A phenylalanine is the natural place to start reading this site. It sits on a helix of the target, the intracellular domain of the magnesium transporter MgtE from Bacteroidota, and it touches more side chains of the starting binder than any other target residue does. How should a small helical protein surround it, and what should it offer the charged and polar residues nearby? Everything here, structures and outcomes alike, is computed; nothing has been measured in a laboratory.

The target's sequence: MNSITDLQALEKMSMDDLIAHINHLIAHDFSKLVYLLYAVDVPEKKLKQLLAENPGENAGKIIAQLMLERQEQKRKSREQFRQDPADIPEEDRW

The starting binder's sequence: MSRKRRLWKVIERLLRRRFQIKKEIEIVRKGGGKMSKKERRKILRPLYFMLELAELIIENILAQMQ

The phenylalanine is the target's Phe30. Binder residues Leu14, Arg17 and Ile21 on the first helix and Met50, Leu53 and Ala54 on the second all rest against it. The second helix also runs past the target's Glu44 and Lys48, where charges matter, and ends near a loop, Asn54 to Asn58. Each step below tries one or two replacements on the current lead, which at first is the starting binder.

What happens with R13L + A54V, one replacement on each binder helix?
Result: the pair is predicted to be neutral, and the current lead stays. Arg13 hydrogen-bonds to the target's His28; Leu13 gives that up and rests on the target's Ala27 instead. Val54 keeps the contact Ala54 has with Phe30. Perhaps the new nonpolar contact offsets the lost polar one.

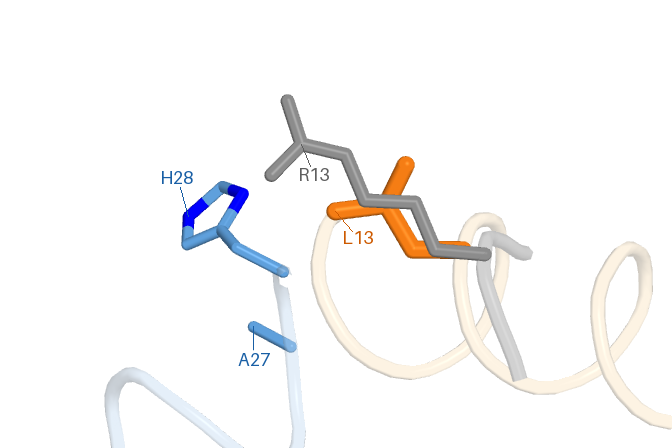
R13L on the binder, near the target's Ala27 and His28, with the old side chain in gray, the new one in orange and the target's residues in blue. Each close-up shows one of several predicted models, with close polar atoms joined by dashes; only those that persist from model to model count as bonds in the text.

Does R45H, on the second helix, help or hurt?
Result: the design ranks higher, and R45H is carried forward. Arg45 forms a salt bridge with the target's Glu44. His45 replaces it with a hydrogen bond to the same residue and also lies against it. A likely reason is that the smaller, aromatic side chain keeps a polar link while adding contact.

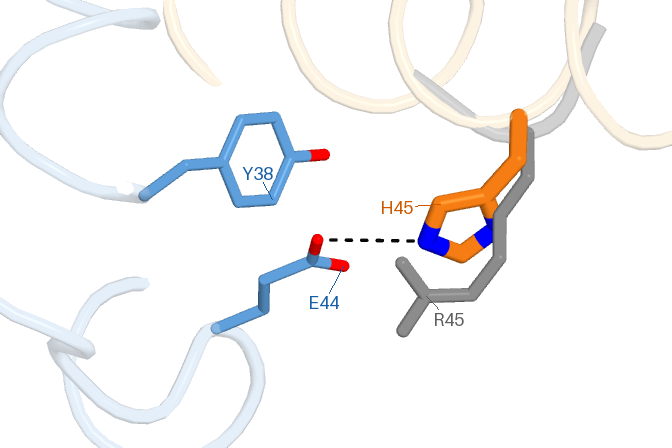
R45H on the binder, near the target's Tyr38 and Glu44.

And F49Y + E52D, two replacements close together on the second helix?
Result: the new version is expected to be a stronger binder and becomes the current lead. Phe49 touches the target's Val34, Leu37, Tyr38, Glu44 and Lys48; Tyr49 keeps all of these but Leu37. Asp52 preserves both the contact and the salt bridge that Glu52 has with Lys48. Tyrosine's added polarity may suit a patch that mixes nonpolar and charged residues, but the two replacements are not separated, so neither can claim the gain.

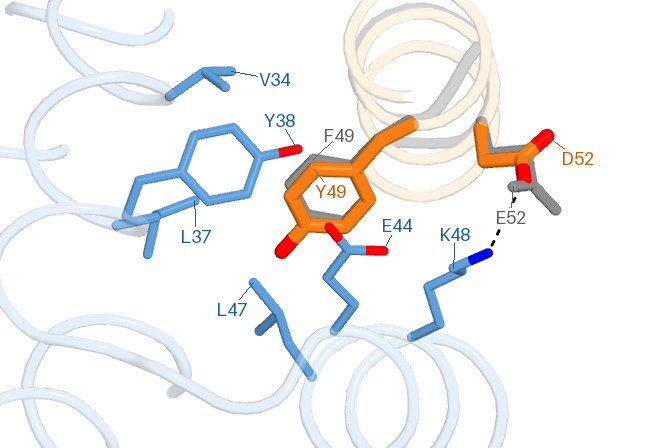
F49Y + E52D on the binder, near the target's Val34, Leu37, Tyr38, Glu44, Leu47 and Lys48.

What does V10T do at the start of the first helix's contact with the target?
Result: no real change is predicted, so the current lead is kept. Val10 sits against the target's Ala27, and so does Thr10. The two side chains are close in size, which probably explains why the swap matters so little.

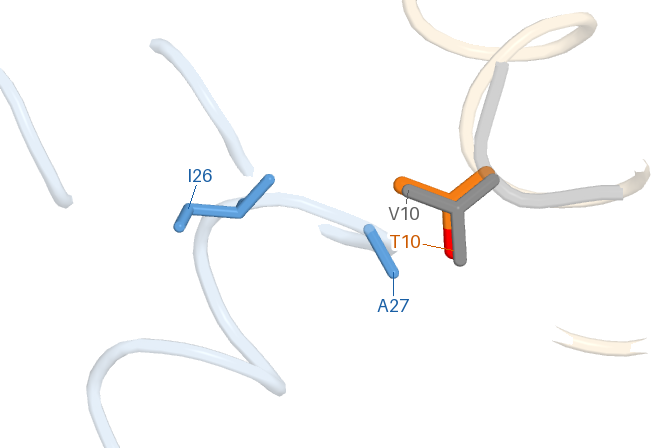
V10T on the binder, near the target's Ile26 and Ala27.

Can two isoleucines serve in place of charged residues, as R13I + D52I?
Result: this is a large predicted loss, and the replacements are dropped. Arg13 hydrogen-bonds to His28 and to the backbone of Ala27 on the target; Ile13 only grazes Ala27. Asp52 has its salt bridge with the target's Lys48, while Ile52 has just slight contact with Glu44 and Lys48. Losing the negative charge opposite a lysine is a plausible cause, though the step cannot divide the blame.

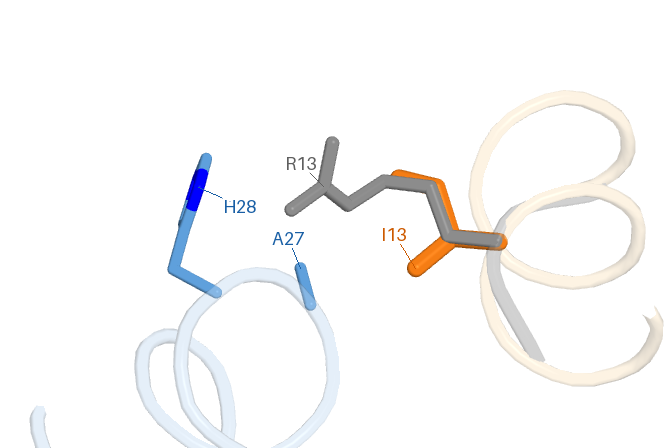
R13I on the binder, near the target's Ala27 and His28.

What about K42R, also on the second helix?
Result: the model calls it neutral, and the current lead stands. Neither Lys42 nor Arg42 holds a steady contact with the target. Both are positively charged, so little changes at a position that seems to lie outside the interface.

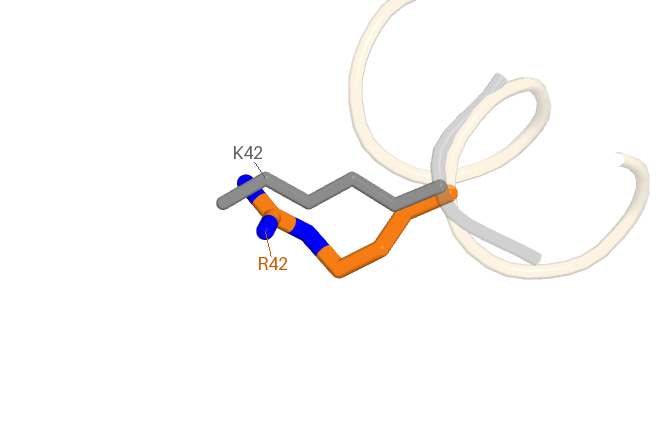
K42R on the binder, with no target residue close enough to be drawn.

Now K38R + A54V: does either end of this pair matter?
Result: it ranks level with the current lead, which is not replaced. Residue 38 has no steady contact with the target as lysine or arginine, and Val54 stays against Phe30 just as Ala54 does. Two contacts elsewhere disappear, Tyr49 with Val34 and Met50 with Ser31, apparently without much cost.

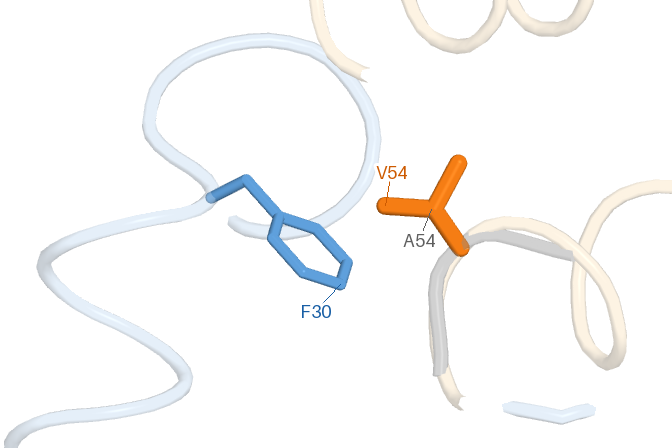
A54V on the binder, near the target's Phe30.

How does the end of the second helix respond to N60S + Q64E?
Result: the pair is about as likely to bind as before, by the model, and is not carried forward. Asn60 touches the target's Leu51 and hydrogen-bonds to the backbone of Asn54; Ser60 makes only light contacts around the loop. Glu64 stays against Gly56 but trades Gln64's hydrogen bond to the backbone of Glu57 for one to Asn58. This loop seems to accept more than one polar arrangement.

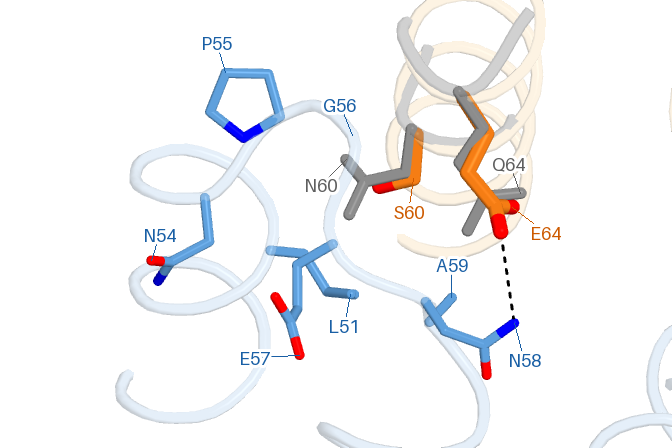
N60S + Q64E on the binder, near the target's Leu51, Asn54, Pro55, Gly56, Glu57, Asn58 and Ala59.

Does V10T + A54V, one replacement per helix, add up to anything?
Result: predicted neutral again, with the current lead unchanged. Thr10 remains on Ala27 and Val54 remains on Phe30, so both original contacts survive. These are modest changes in size or polarity, which fits the flat outcome.

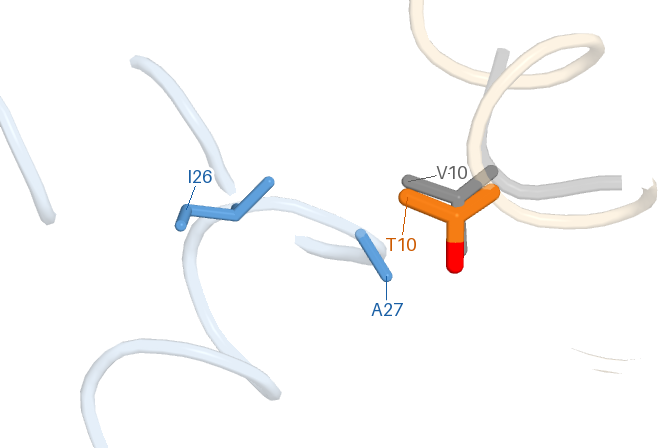
V10T on the binder, near the target's Ile26 and Ala27.

What follows from R13Q + M50Y?
Result: the design ranks far lower, and the current lead stays. Gln13 loses Arg13's hydrogen bonds to His28 and the backbone of Ala27, keeping only a slight touch on Ala27. Tyr50 still meets the same target residues as Met50: Phe30, Ser31 and Val34. The contacts therefore do not show why the drop is so large. Tyrosine's bulk and polarity are a possible cause, but M50Y is never tried alone.

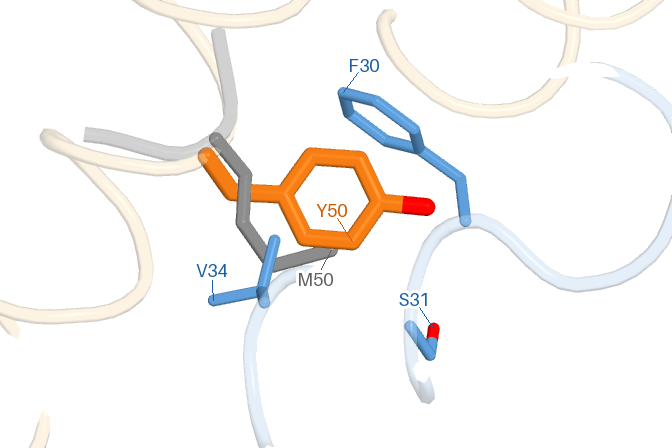
M50Y on the binder, near the target's Phe30, Ser31 and Val34.

Is R17K + N60S tolerated?
Result: yes, with no predicted gain or loss, and the current lead holds its place. Lys17 repeats what Arg17 does, lying on Phe30 and hydrogen-bonding to the target's Ser31, as its matching charge would suggest. Ser60 gives up Leu51 and the backbone of Asn54 but hydrogen-bonds to the backbone of Glu57, a partner that Gln64 loses.

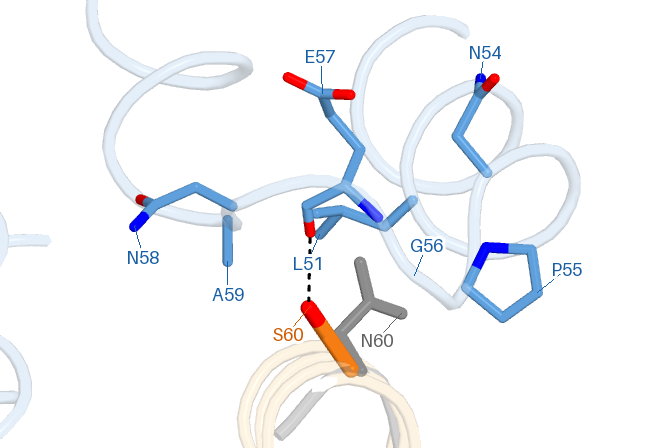
N60S on the binder, near the target's Leu51, Asn54, Pro55, Gly56, Glu57, Asn58 and Ala59.

What does I57V + Q64I do to the second helix?
Result: the pair is predicted to be deleterious and goes no further. Val57 still reaches the target's Ile26 and Ala59 but not Phe30, while Ile64 keeps Gly56 and loses the hydrogen bond to the backbone of Glu57. Met50 also loses its contacts with Phe30 and Ser31, though Asn60 gains some with Ala59. Less nonpolar contact around Phe30 may be part of the cause; the share of each replacement is unknown.

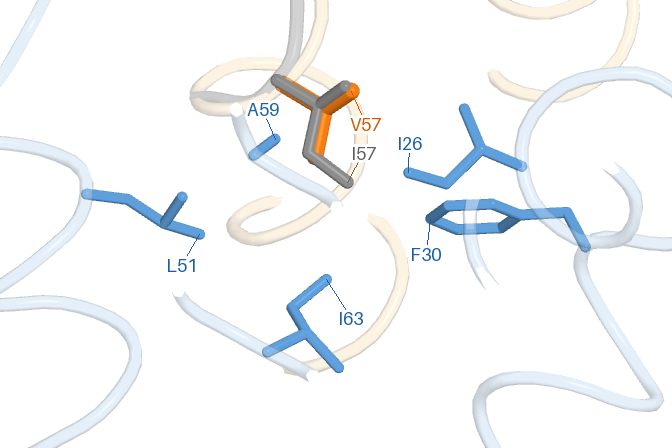
I57V on the binder, near the target's Ile26, Phe30, Leu51, Ala59 and Ile63.

And N60S by itself?
Result: the model sees no meaningful difference, so the current lead continues. Asn60's contact with Leu51 and hydrogen bond to the backbone of Asn54 give way to a hydrogen bond from Ser60 to the backbone of Glu57. One polar link to the loop replaces another, which may be why the balance holds.

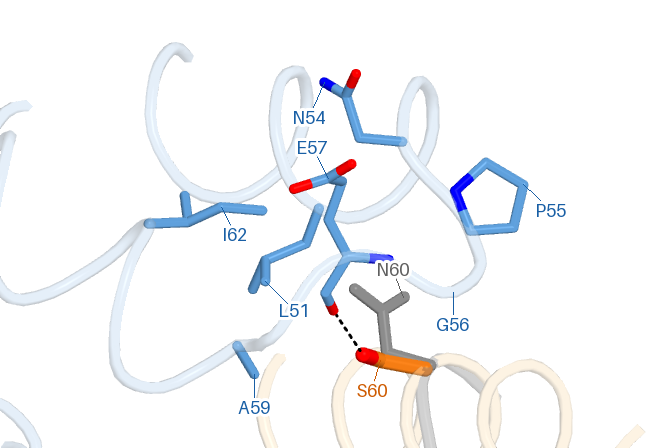
N60S on the binder, near the target's Leu51, Asn54, Pro55, Gly56, Glu57, Ala59 and Ile62.

How does H45N + A63Y fare?
Result: it is expected to be a weaker binder, and the current lead remains. Asn45 has no steady contact with the target, so both the hydrogen bond to Glu44 and the contact with it are gone. Tyr63 keeps Ala63's contact with Pro55 and adds Gly56. The loss at Glu44 is the more visible suspect, but the larger side chain at 63 is not cleared.

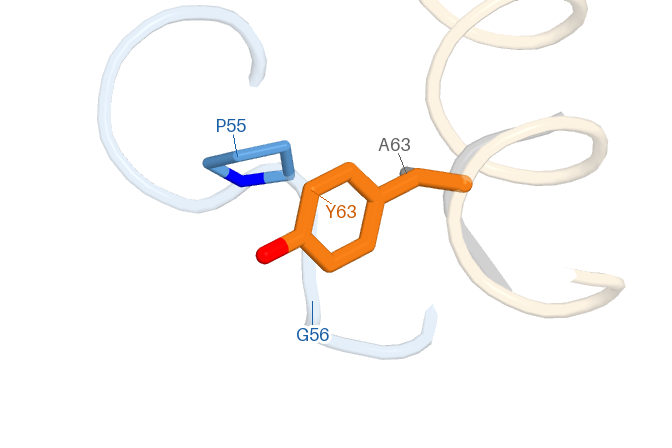
A63Y on the binder, near the target's Pro55 and Gly56.

Would a long, charged side chain do more at the same loop, as N60R?
Result: this replacement, tested alone, is less likely to bind, by the model, and is set aside. Arg60 gains contacts, touching Leu51, Pro55 and Ala59 and hydrogen-bonding to the backbones of Leu51 and Pro55. Yet Ala63 loses Pro55, and Gln64 loses its hydrogen bond to the backbone of Glu57. The larger side chain probably disturbs its neighbors more than its own contacts repay.

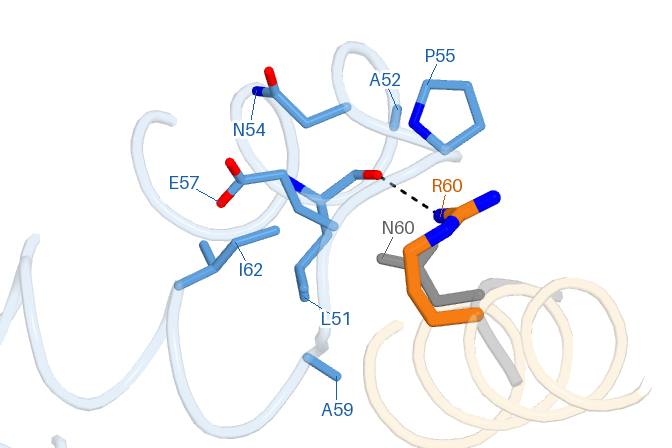
N60R on the binder, near the target's Leu51, Ala52, Asn54, Pro55, Glu57, Ala59 and Ile62.

What is the effect of R17K + D52T?
Result: a large predicted loss, leaving the current lead in place. Lys17 again keeps Arg17's contacts with Phe30 and Ser31. Thr52 still touches Lys48 but has no charge with which to form the salt bridge, and His45 loses its contact with Glu44. Since R17K is also part of a neutral pair, D52T is the likelier cause, though it is not isolated.

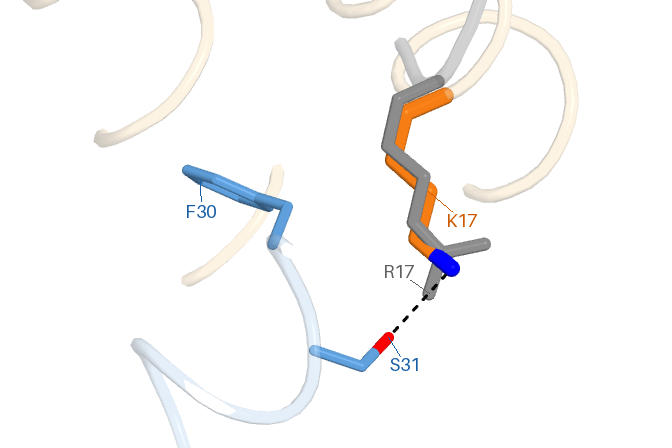
R17K on the binder, near the target's Phe30 and Ser31.

The overall best is therefore the starting binder with R45H + F49Y + E52D, which is predicted to bind better than the start.

The best design's sequence: MSRKRRLWKVIERLLRRRFQIKKEIEIVRKGGGKMSKKERRKILHPLYYMLDLAELIIENILAQMQ

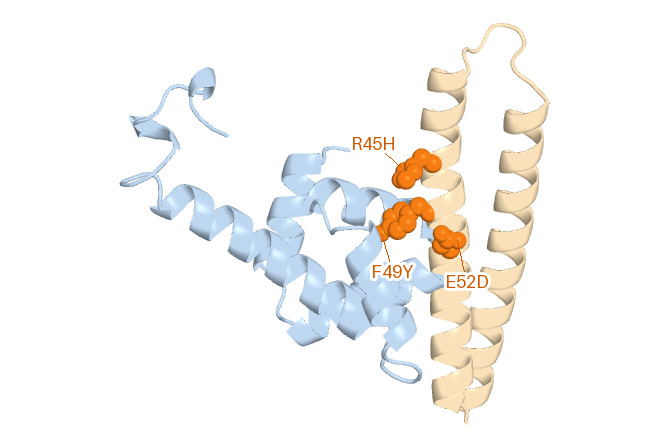
The whole final complex, with the target in pale blue, the binder in pale orange and the side chains that differ from the start as orange spheres.

What, then, does this target want from a binder? Around Phe30, the predictions favor nonpolar side chains: Leu14, Met50, Leu53 and Ile57 carry this part of the interface, though Leu14 and Leu53 are never varied. Both M50Y and I57V appear only in losing pairs, so keeping Met50 and Ile57 is the cautious choice. Residue 54 can be alanine or valine, residue 10 valine or threonine, and residue 17 arginine or lysine, with little predicted effect.

Facing Lys48, residue 52 should be acidic. Glutamate and aspartate both form the salt bridge, and both steps that remove the charge end in large predicted losses, each alongside another replacement. Facing Glu44, histidine at 45 is favored over arginine; asparagine loses the contact, but its poor result is shared with A63Y. An aromatic residue suits position 49, where tyrosine arrives with a gain it shares with E52D.

Near the loop, a small polar residue serves at 60, and arginine is best avoided. Glutamine or glutamate seems acceptable at 64, while isoleucine is doubtful. Position 13 stays unsettled: leucine is tolerated in one pair, but isoleucine and glutamine both sit in pairs that fall badly. Arginine is the safer choice there.